The target is UPF0201 protein ENU05_01125, from the archaeal group Nitrososphaerota. Its sequence is: MHVSIRSEIKPTEDEEKLLRAIRKIFPDVEFKINESYGRRFFIGESSEISSLKYVKENWRRRKVRSTAARLLREAVRPGIVSMRLSKQAAYVGVASILDFDEEPAIGSIEVEIETSDPEELIKWLTS

The site lies mainly on β-strands, with a few loop residues, and the binder is a 123-residue nanobody. Its starting sequence is: EVQLVESGGGLVQPGRSLTLSCAASGFSVGSYEMGWYRQAPGKQRELVAAIDDGGTLYADSVKGRFTISRDNAKNSIYLQMNSLRPEDTALYYCAKARHPFDLLPPPENVDYWGQGTQVTVSS

Numbering runs sequentially along each chain rather than following an antibody scheme. At the start, the binder's CDR3 lies against target strand residues including H2, S4, R6, E112 and E114, while CDR1 meets target I80 and E114, and CDR2 meets the target's loop residue Y37. All structures and binding outcomes here are computed, not measured. Each trial alters the working design, the best variant so far.

Trial 1, F101H, is predicted to be severely damaging. In CDR3, F101 rests against target S4, I5, R6, E110 and E112, whereas the histidine variant cannot be placed reliably. Even charged side chains have nonpolar stems, and a phenyl ring probably covers these better than the smaller, more polar imidazole.

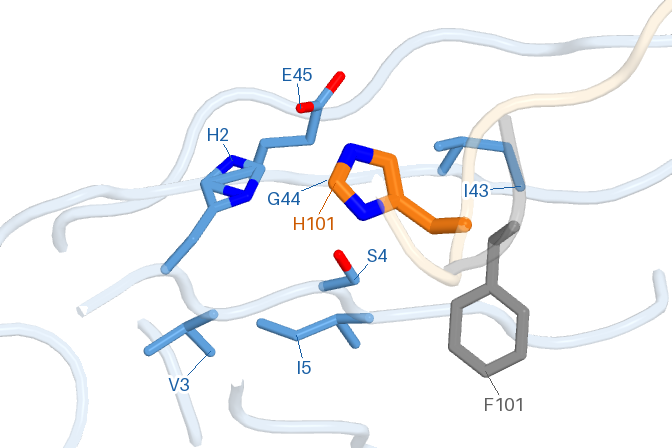
F101H is laid onto the earlier design's pose near target S4, I5 and E45, with the old side chain gray, the new one orange and target residues blue. Only one of the repeated predictions is pictured each time, with dashes for its possible hydrogen bonds; only those that persist from model to model count as bonds in the text.

Trial 2, G54L, gives a large predicted gain. The CDR2 glycine only grazes target R39, but leucine lies against target R6, Y37 and F41, plausibly burying an exposed nonpolar patch. Next door, binder D53 gains a salt bridge to target R6, though it also approaches the like charge of target E110. G54L enters the working design.

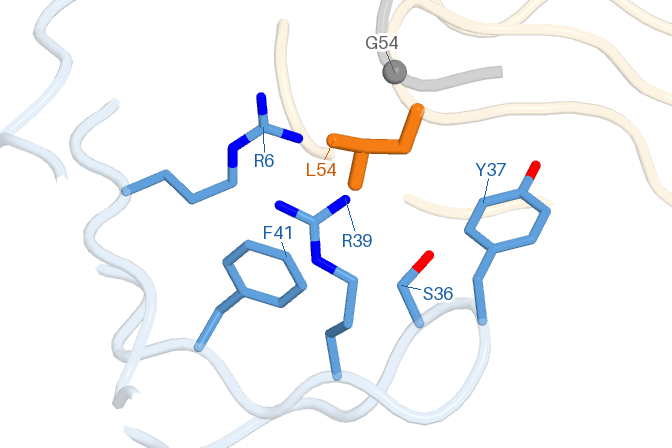
G54L is shown with target R6, Y37, R39 and F41.

In trial 3, G30D + L54W is computed to be strongly unfavorable. D30 in CDR1 turns a marginal contact with target R77 into a salt bridge. W54 keeps leucine's partners and adds target E8 and R39, but binder D53 loses its bridge to R6. The bulky indole may disturb that pairing, although this trial cannot separate the two changes.

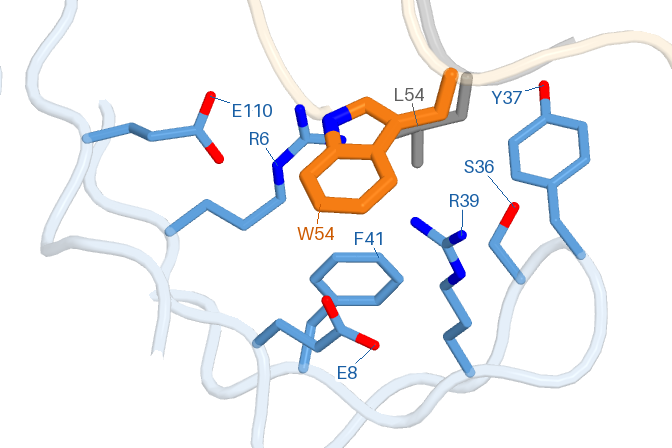
L54W is shown with target R6, E8, Y37, R39 and F41.

Trial 4, L54Y, has a negative predicted effect. Tyrosine retains target R6, Y37 and F41, reaches R39 and hydrogen-bonds to E110. Binder D53 is relieved of its closeness to E110 but loses its salt bridge to R6. The added contacts apparently do not repay the cost of accommodating the ring, and leucine stays.

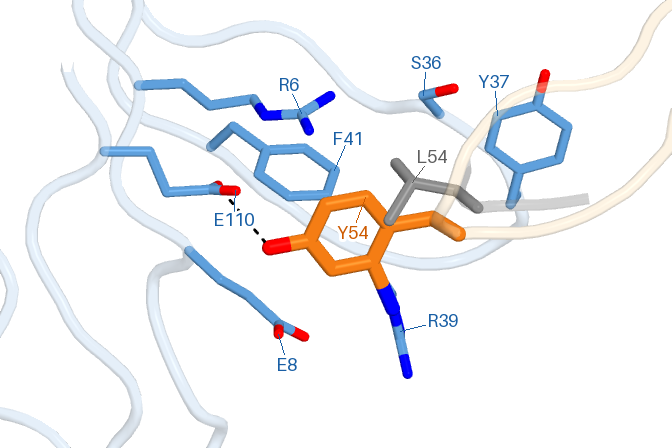
L54Y is shown with target R6, Y37, R39, F41 and E110.

Trial 5, Y32R, brings a large predicted loss. In CDR1, Y32 both lies against target E114 and hydrogen-bonds to it. Arginine substitutes a salt bridge, while binder S31 loses its hydrogen bond to target R77 and its contact with target I80. The ring may therefore help seat the loop in a way that a flexible, charged chain does not.

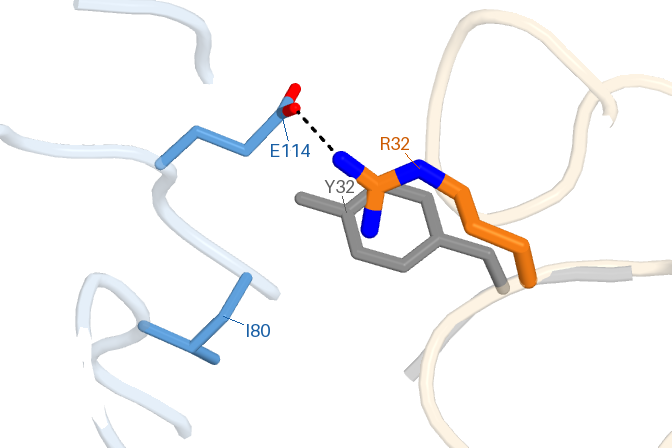
Y32R is shown with target I80 and E114.

In trial 6, S28P + D52N is predicted to be advantageous. In CDR1, S28 scarcely reaches target P78, whereas P28 settles against target I80. In CDR2, a hydrogen bond from D52 to target Y37 gives way to packing by N52, and binder L57 gains contact with the same tyrosine. Proline may stiffen its loop, and a neutral amide may suit the aromatic neighbor, but neither change is tested alone. Both are carried forward.

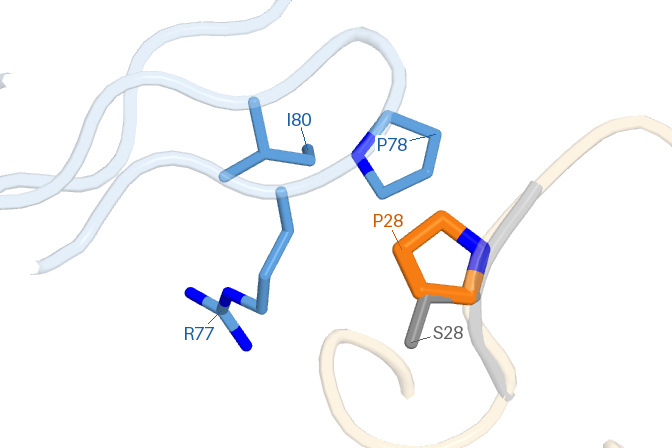
S28P is shown with target R77, P78 and I80.

Trial 7, L54W alone, makes the design less likely to bind, by the model. Tryptophan keeps target R6 and F41 but trades Y37 for E8 and R39. Elsewhere, binder P28 gains contact with target R77, and binder H99 loses a hydrogen bond to target H2. The larger side chain seems to fit this patch less well despite its longer reach.

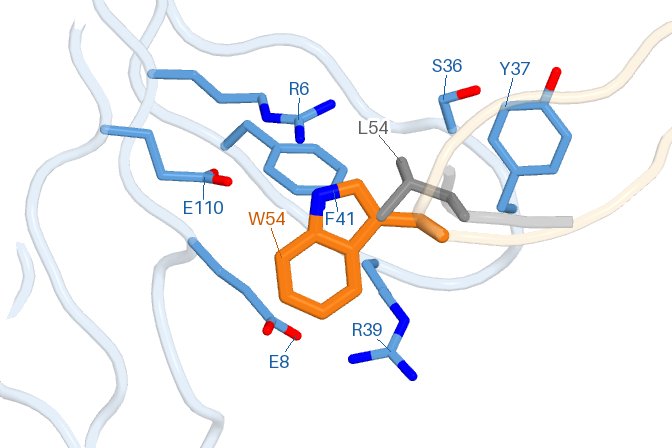
L54W is shown among target R6, E8, Y37, R39 and F41.

For trial 8, L103H, the predicted effect is positive. This CDR3 leucine simply rests against target S36, while histidine forms a hydrogen bond with it. A polar partner plausibly suits the serine better, even though binder H99 loses its hydrogen bond to target H2. L103H joins the working design.

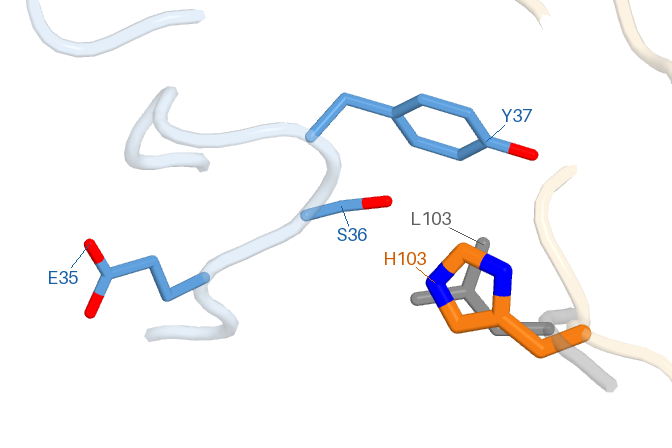
L103H is shown with target E35, S36 and Y37.

Trial 9, H99K, is computed to be unfavorable. Lysine preserves this CDR3 position's contact with target H2 and replaces a hydrogen bond to target E114 with a salt bridge. Binder H103 adds packing against target S36, but the backbone hydrogen bond between binder P100 and target S4 disappears. Holding the loop against the strand may matter more than pairing charges.

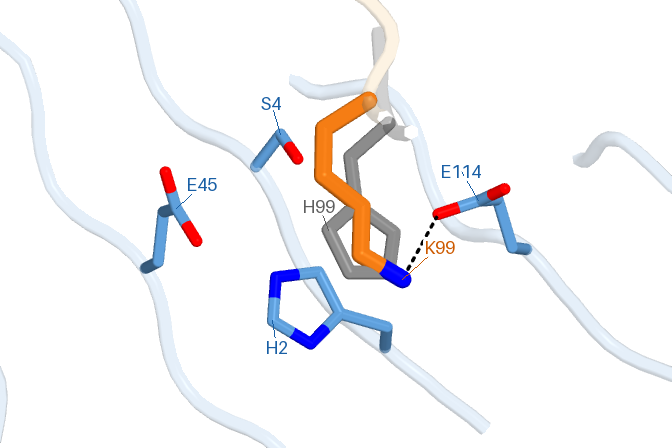
H99K is shown with target H2, S4 and E114.

Trial 10, G55L, is predicted to be highly damaging. The CDR2 glycine has little contact with target Y37. Leucine packs against that tyrosine, but binder N52 ceases to, so one contact merely replaces another. Glycine may also permit a backbone turn that leucine strains.

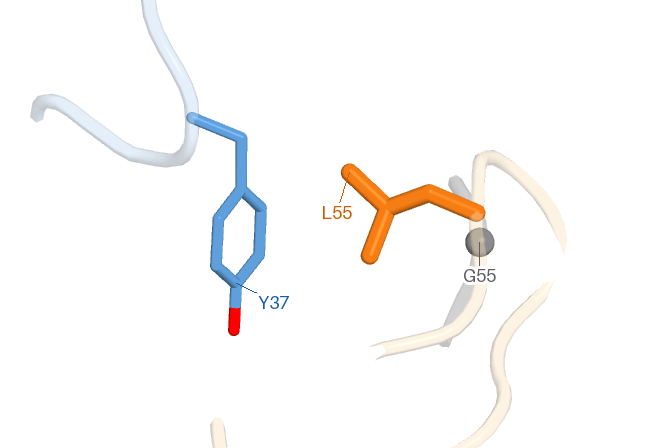
G55L is shown with target Y37.

Trial 11, G30W, results in a predicted loss. Tryptophan in CDR1 lies against target R77, which glycine only brushes, and binder E33 and H103 gain packing against target Y37 and S36, respectively. These added contacts do not explain the outcome.

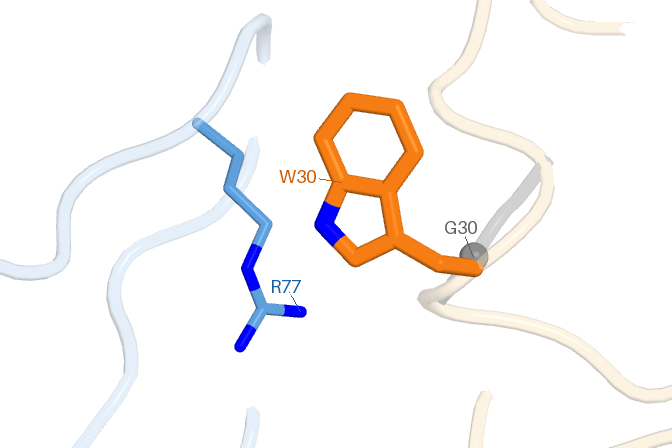
G30W is shown with target R77.

In trial 12, A50F + N52W has a strongly negative predicted effect. Both CDR2 positions lie near target Y37, with A50 at the edge of contact and N52 against it. The variant yields no dependable model of the complex. Crowding by two large rings is a possible cause, but either change could be responsible.

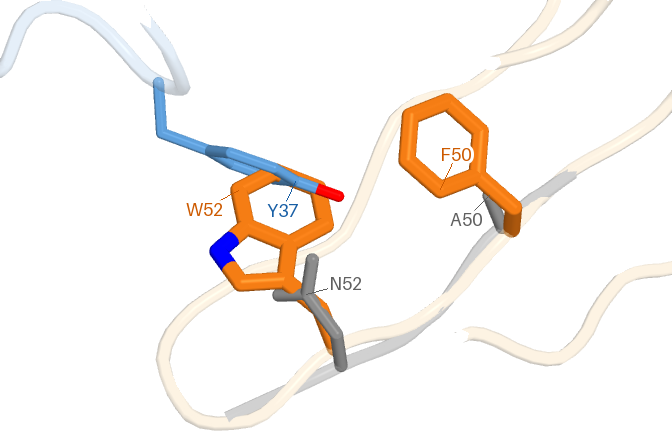
A50F + N52W is laid onto the earlier design's pose beside target Y37.

Trial 13, L54Q + L57E, leaves the design far less likely to bind, by the model. Q54 keeps target Y37 and F41 and hydrogen-bonds to R39 but gives up R6, and E57 largely loses leucine's contact with Y37. Binder H99 regains its hydrogen bond to target H2, but those from binder E33 to target Y37 and binder H103 to target S36 vanish, as does the contact of binder F101 with target E110. Making both leucines polar probably strips useful nonpolar cover from the aromatic patch.

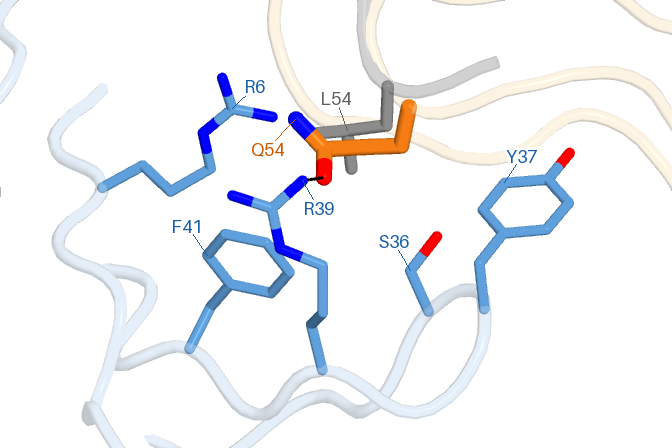
L54Q is shown with target R6, Y37, R39 and F41.

Trial 14, L54H + H103M, is computed to be very unfavorable. H54 hydrogen-bonds to target R6 and R39 and lies against R39 and F41, but no longer covers Y37. M103 exchanges the hydrogen bond to target S36 for packing, and binder S31 loses target I80. Each change removes an interaction associated with an earlier predicted gain, so both may contribute.

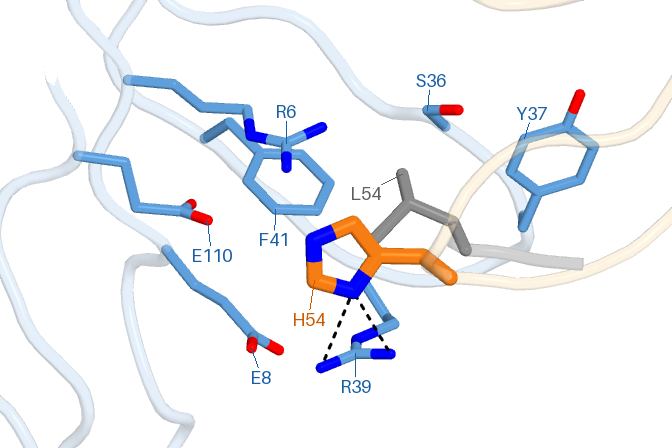
L54H is shown with target R6, Y37, R39 and F41.

Trial 15, L54V + H99R, is predicted to be damaging. The shorter valine keeps target Y37 and F41 but contacts R39 in place of R6. R99 stays against target H2 and forms a salt bridge with E114. Binder P100 and H103 gain packing against target S4 and S36, respectively, while binder S31 loses target I80. As with H99K, the backbone hydrogen bond from P100 to S4 is lost, which suggests a shared problem with long cationic chains, although valine's part is unresolved.

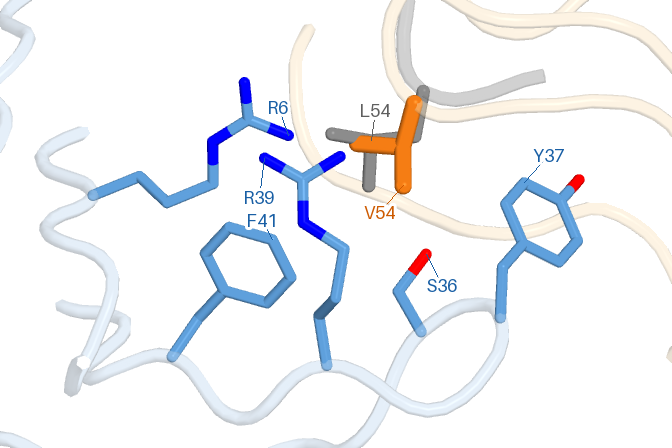
L54V is shown with target R6, Y37, R39 and F41.

The best design overall carries S28P + D52N + G54L + L103H. Its interface is modelled with confidence, and it shows a large predicted gain over the start. Its sequence is: EVQLVESGGGLVQPGRSLTLSCAASGFPVGSYEMGWYRQAPGKQRELVAAINDLGTLYADSVKGRFTISRDNAKNSIYLQMNSLRPEDTALYYCAKARHPFDHLPPPENVDYWGQGTQVTVSS

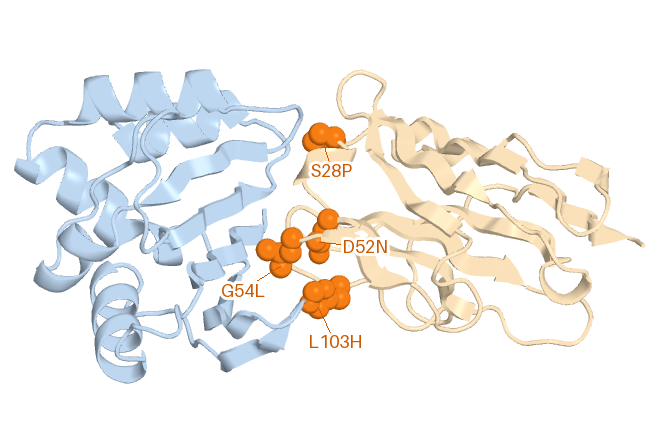
The whole final complex is shown with the target pale blue, the binder pale orange and the side chains that differ from the start as orange spheres.

Against this target, the predictions favor a CDR3 held close to the strands, with phenylalanine at 101, the P100 backbone bonded to target S4, and histidine at 99 meeting target H2 and E114. At binder position 103, they prefer a hydrogen-bonding partner for target S36. In CDR2, they favor a medium-sized aliphatic side chain, leucine, at 54 against target R6, Y37 and F41, with binder D53 paired to R6 and binder N52 and L57 against Y37. In CDR1, they favor tyrosine at 32 on target E114, with binder S31 and P28 at target R77 and I80, though P28 and N52 are supported only as a pair.

The predictions disfavor large aromatics at binder position 54 and, in the combinations tried, polar or shorter replacements there. They also argue against bulk at binder G30 and G55 or at 50 and 52 together, and against exchanging the rings at 32 and 99 for long positive side chains, even when these form a salt bridge with target E114.